The target was the uncharacterized Synechocystis sp. protein ssl3177: MMAQSATFYGNQFVGRKMANGQVYNHGRMVAAHPSLPLGTRVRVTNRRTGKSVVVTVSDRCNCSIDLSRSAFQQIANPRKGRVPVSITRL

The starting binder was a 123-residue nanobody (VHH): EVQLVESGGRLVRTGGSLRLSCAASGFTSSKPTIGWFRQAPGKEREVVAAIDGIRGATTHASFVKGRFTISRDNAKNTVYLQMNSLKPEDTAVYYCAATTHHNADLEGSYDYWGQGTQVTVSS

The target site combined aromatic residues (Phe8, Tyr9, Phe13), a loop from Asp59 to Cys63, the strand residue Asp66 and basic side chains including Arg16 and Arg82. Numbering runs sequentially along each chain and follows no antibody scheme. All structures and outcomes here were predicted by a model, and none was measured. Each step was built on and compared with the reference, the best design so far. The first reference was the starting nanobody, which the model could not place reliably on the target.

The first step, H102R in the binder's CDR3, left the ranking about the same. Neither version had a dependable binding mode, so there were no contacts to compare, and the replacement was dropped.

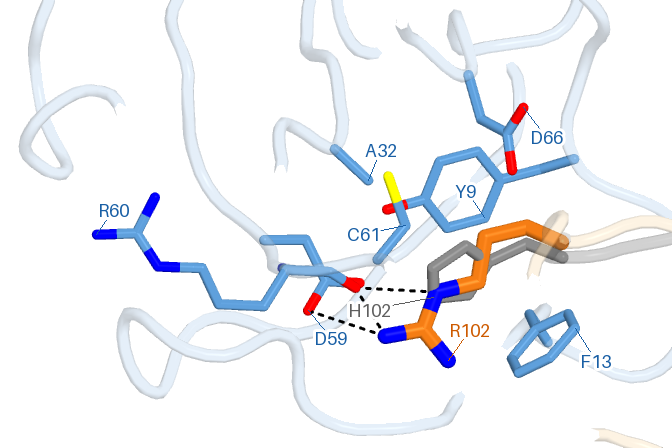
H102R is shown with the old side chain in gray, the new one in orange and target residues, including Tyr9, Asp59 and Asp66, in blue. Each close-up shows one of several predicted models, with close polar atoms joined by dashes; the description keeps to bonds found in a majority of the models.

Next came A57L/T100L/A104L, which raised computed binding and became the reference. The nanobody now had a defined position, with Leu57 in CDR2 resting against target Arg16. In CDR3, Leu100 met target Asn62, and Leu104 lay against target Gln12 and Phe13. Leucine offers more nonpolar surface than alanine or threonine, which plausibly helped cover an aromatic ring and the carbon portions of polar side chains. No single leucine could be credited.

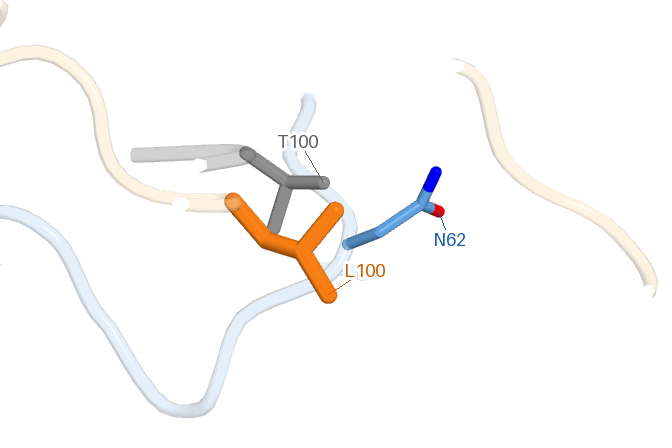
T100L is shown beside target Asn62.

On this reference, H102R left predicted affinity essentially unchanged and was not kept. Binder His102 had nestled against target Tyr9, Phe13, Cys61 and Asp66, hydrogen bonding to Asp66 through both side chain and backbone, and to Gly10 backbone to backbone. Arginine gave up Cys61 and the side-chain bond to Asp66, but reached target Asp59 for a salt bridge and bonded to the Arg60 backbone. Binder Arg55 also gained a bond to the backbone of target Lys17. The gains and losses apparently balanced.

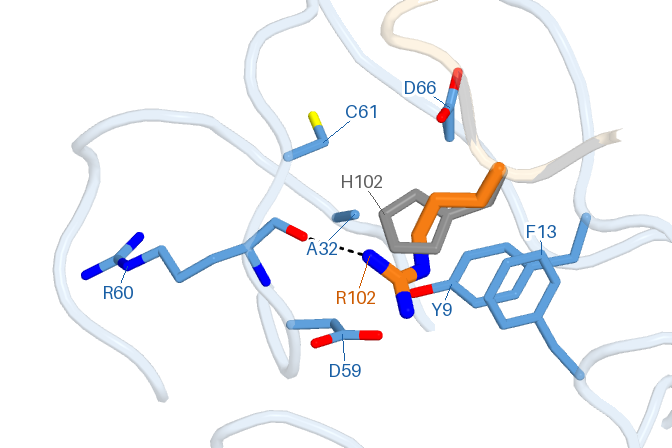
H102R is shown among target Tyr9, Phe13, Asp59, Arg60, Cys61 and Asp66.

I54R/H102R/S109A ranked worse, so the reference stood. Binder Ile54 had made no consistent contact, and Arg54 only grazed target Arg60. Binder Arg102 again paired with target Asp59, while Ala109 preserved serine's backbone hydrogen bond to target Arg82. Bringing a positive charge near Arg60 may have been unfavorable, although this step did not isolate that effect.

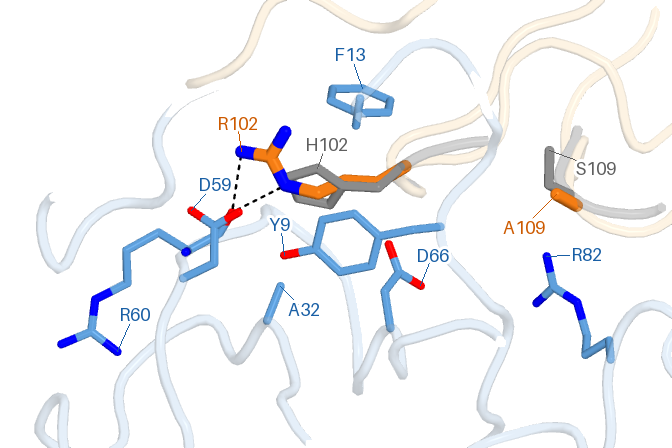
H102R and S109A are shown with target Tyr9, Phe13, Asp59, Asp66 and Arg82.

With N103L in CDR3, computed binding stayed about level, and asparagine was retained. Binder Asn103 had touched target Gly10 and hydrogen bonded to the Phe8 backbone. Leucine bonded to Phe8 through its own backbone and leaned on target Phe8 and Gly81. Binder Thr59 replaced Asp105 as a hydrogen-bond partner of target Gln12, while binder His102 and Leu106 lost touch with target Cys61 and Phe8, respectively. Contacts seemed to have been redistributed without net benefit.

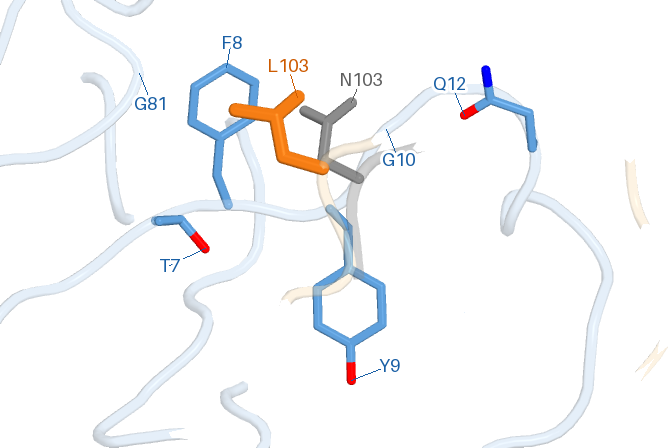
N103L is shown near target Phe8, Gly10, Gln12 and Gly81.

S109A alone made the design more likely to bind, by the model, and it became the reference. This CDR3 position formed the same backbone hydrogen bond to target Arg82 before and after, so the contacts did not explain the gain. The result did suggest that alanine had not caused the decline with I54R/H102R/S109A.

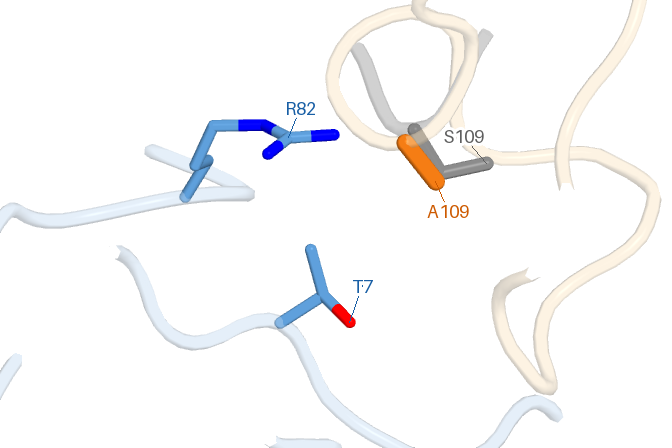
S109A is shown with target Thr7 and Arg82.

After L57T/H101W/H102D, predicted affinity was far lower, and the set was discarded. The model no longer settled on a placement. In the reference, binder Leu57 had touched target Gln12, Phe13 and Arg16, while His101 had fitted against target Thr7, Cys63 and Asp66 and hydrogen bonded to Asp66 and Arg82. Tryptophan may have been too bulky for that polar niche, and aspartate in place of His102 would have put a negative charge beside target Asp66. Either could have disrupted the center of the interface.

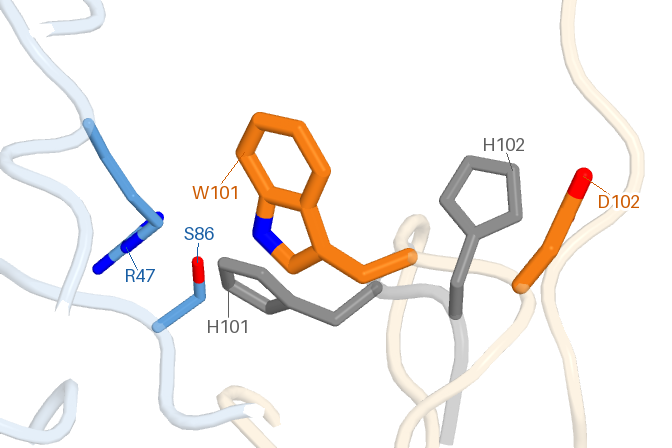
H101W and H102D are shown with target Arg47 and Ser86, with the old binder superimposed on the new pose.

L57S/G108Q/A109F sent computed binding sharply down and was also rejected, yielding no trustworthy complex. Binder Gly108 and Ala109 had both held target Arg82 through backbone hydrogen bonds. Phenylalanine at 109 might have crowded that close approach, and serine would have offered little of Leu57's nonpolar surface. The effects of the three replacements could not be separated.

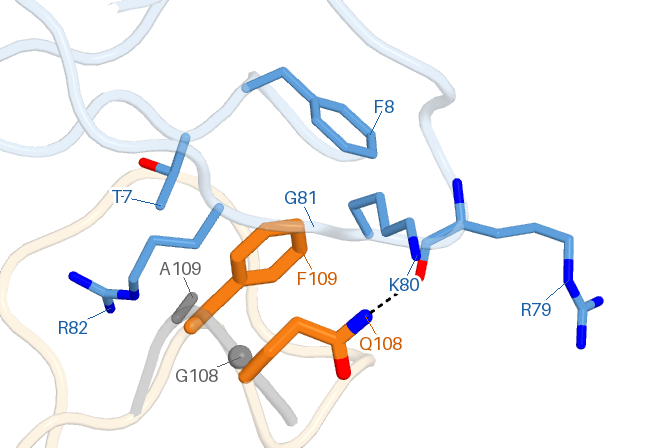
G108Q and A109F are shown with target Thr7, Phe8 and Arg79 through Arg82.

The following step, L100S/H102R/L106N, ranked far worse and was set aside. The binding mode became uncertain, whereas binder Leu100 had previously rested on target Asn62, and Leu106 on target Phe8 and Gly81. Since H102R alone had been neutral, exchanging one or both leucines for polar residues was the likelier cause.

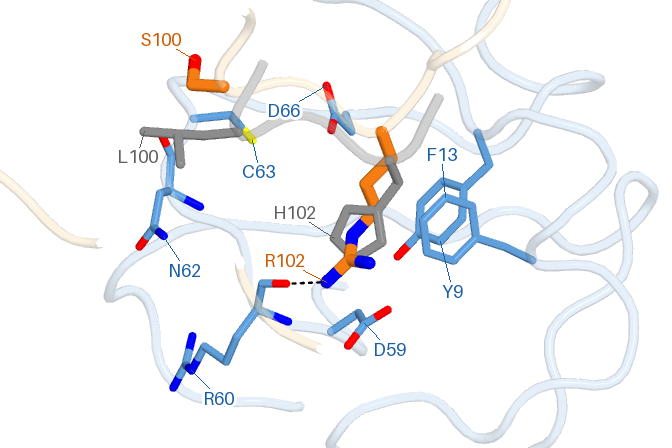
L100S and H102R are shown with target Tyr9, Phe13, Asp59, Asn62 and Asp66.

With S29L/L57Y/D105Y, spanning all three CDRs, the modelled interface deteriorated severely, and the reference was unchanged. Binder Ser29 had only brushed target Asn62, Leu57 had lain across target Gln12, Phe13 and Arg16, and Asp105 had hydrogen bonded to Gln12. The tyrosines may have been hard to accommodate around Gln12, but the variant gave no reliable structure to support that idea.

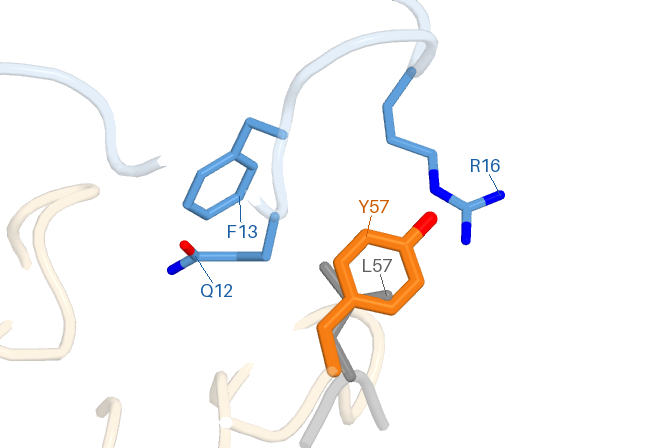
L57Y is shown beside target Gln12, Phe13 and Arg16.

L57S/L104A/A109H was much less likely to bind, by the model, and was not carried forward. It too lacked a clear placement. Shortening binder Leu57 and Leu104 removed side chains that had both covered target Gln12 and Phe13, largely undoing two of the earlier leucine replacements. That loss was a plausible cause, though histidine at 109 could also have disturbed the backbone bond to target Arg82.

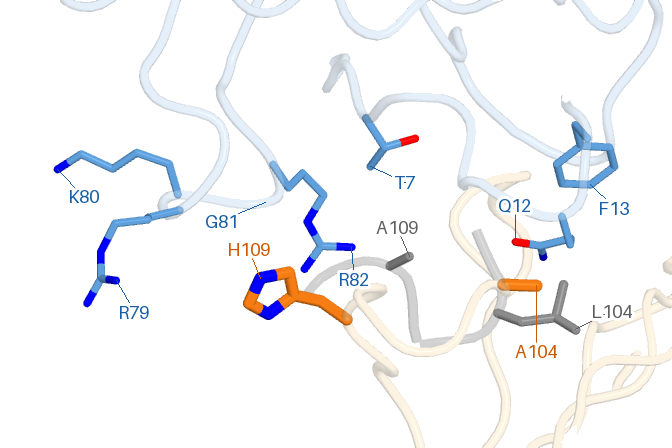
L104A and A109H are shown with target residues including Gln12, Phe13 and Arg82.

Computed binding fell steeply with S30H/L106Y/D111Q, and none of these was kept. Each replaced binder residue had made a contact: Ser30 a hydrogen bond to target Asn62, Leu106 a close fit with target Phe8 and Gly81, and Asp111 a salt bridge to target Arg82. Glutamine could not supply that charge, and the two rings may have fitted poorly. With the nanobody's position unresolved, the main cause remained open.

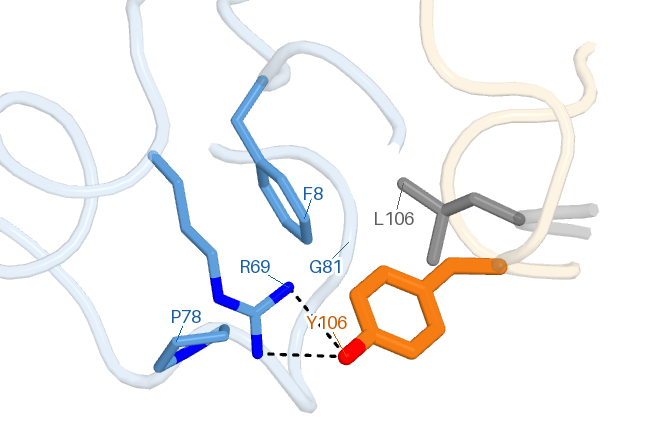
L106Y is shown near target Phe8, Arg69, Pro78 and Gly81.

H102R, now applied alone to the Ala109 reference, ranked about the same, and histidine stayed. Arginine again exchanged the side-chain bond to target Asp66 and the Cys61 contact for links to Asp59 and the Arg60 backbone. Binder Ser29 gained a hydrogen bond to target Asn62 and binder Asn103 reached target Tyr9, but Leu57 lost contact with target Phe13 and Arg16. A new salt bridge again brought no overall advantage.

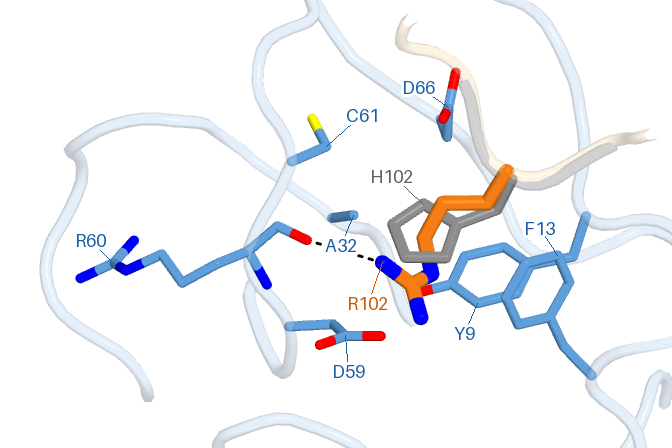
H102R is shown with target Tyr9, Phe13, Ala32, Asp59 and Asp66.

For R55I/L57W/L104H, predicted affinity was lower, and the reference held. Binder Arg55 had just reached target Lys17, whereas Ile55 lay against target Arg16. Binder Trp57 also met Arg16 but lost leucine's contacts with target Gln12 and Phe13. His104 in the binder kept both of those partners and added a hydrogen bond to Gln12, and His102 gained one to target Asp59. However, binder Asp105, Leu106 and Ala109 lost their respective links to target Gln12, Phe8 and Arg82. The local gains may have come at the cost of unseating the later part of CDR3.

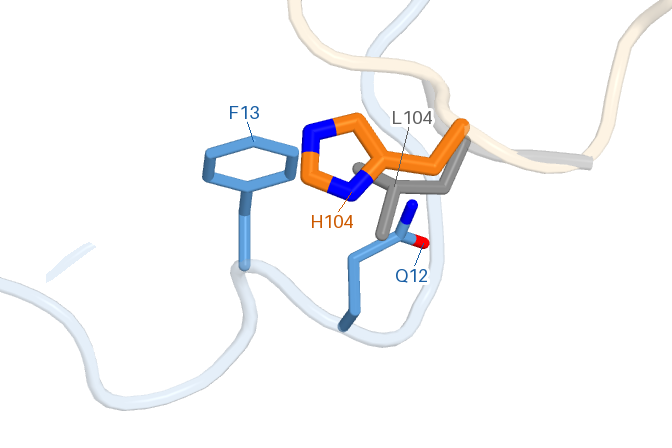
L104H is shown beside target Gln12 and Phe13.

I54F/L57T/G108E improved the modelled interface and became the reference. Binder Glu108 kept glycine's backbone hydrogen bond to target Arg82 and added close contact with Gly81 and Arg82. Its negative charge may have suited this basic region, although no salt bridge appeared, and binder Ala109 lost its bond to Arg82. In CDR2, Phe54, where isoleucine had had no steady partner, only skimmed target Arg16. Thr57 did the same, giving up leucine's broader contacts, while binder Arg55 and Thr59 settled against target Arg16 and Gln12, respectively, perhaps compensating. The gain could not be assigned to one replacement, but tolerance of Thr57 here pointed to the histidine replacements as the likelier problem in L57T/H101W/H102D.

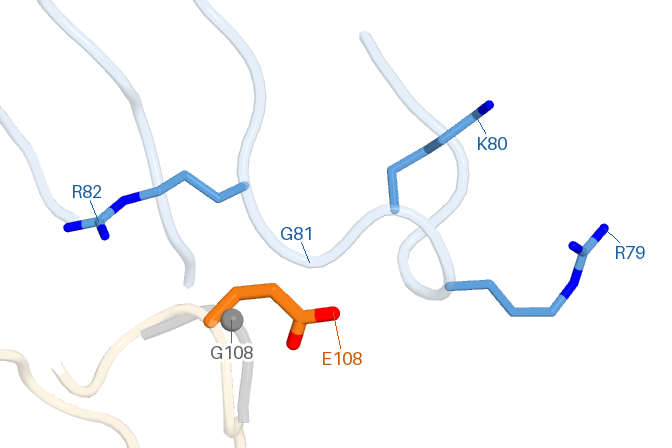
G108E is shown with target Arg79, Lys80, Gly81 and Arg82.

This was the best design overall, carrying I54F/A57T/T100L/A104L/G108E/S109A relative to the start: EVQLVESGGRLVRTGGSLRLSCAASGFTSSKPTIGWFRQAPGKEREVVAAIDGFRGTTTHASFVKGRFTISRDNAKNTVYLQMNSLKPEDTAVYYCAATLHHNLDLEEAYDYWGQGTQVTVSS

It ranked far better than the starting nanobody, although confidence in its predicted interface was only moderate.

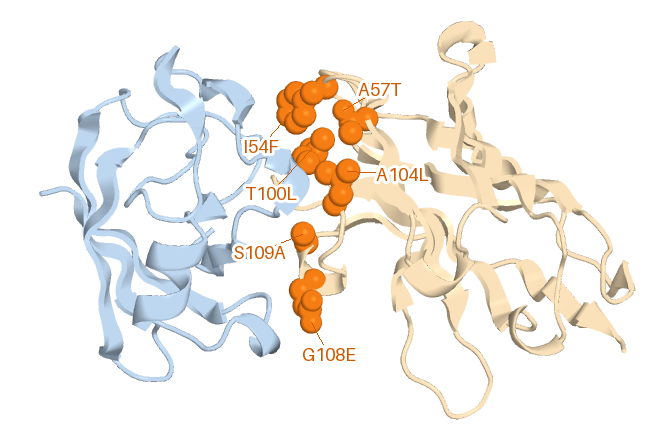
The final complex is shown with the target in pale blue, the binder in pale orange and the side chains that differ from the start as orange spheres.

For this target, the predictions favored an interface carried by CDR3, with a polar center and nonpolar flanks. Binder His101 hydrogen bonded to target Thr7, Asp66 and Arg82, while His102 bonded to Asp66 and Gly10 beside the rings of Tyr9 and Phe13. Arginine at binder position 102 and leucine at 103 were tolerated without benefit. The preferred designs had leucines at 100, 104 and 106, covering target Asn62, Phe13 and Phe8, respectively. Near target Arg82 they had Asp111 for a salt bridge, room for glutamate at 108, and a small alanine at 109, the only replacement that helped in isolation. At the edges, binder Ser29, Asp52 and Asp105 supplied polar partners for target Asn62, Arg16 and Gln12, and position 57 accepted leucine or, in the final combination, threonine.

The predictions disfavored sets that made the CDR3 leucines small or polar, replaced the histidines with tryptophan and aspartate, removed the charge at 111, put arginine at 54, or placed rings at 57, 105, 106 or 109. Each of those warnings came from combined replacements, so each is firmer for the set than for any one residue.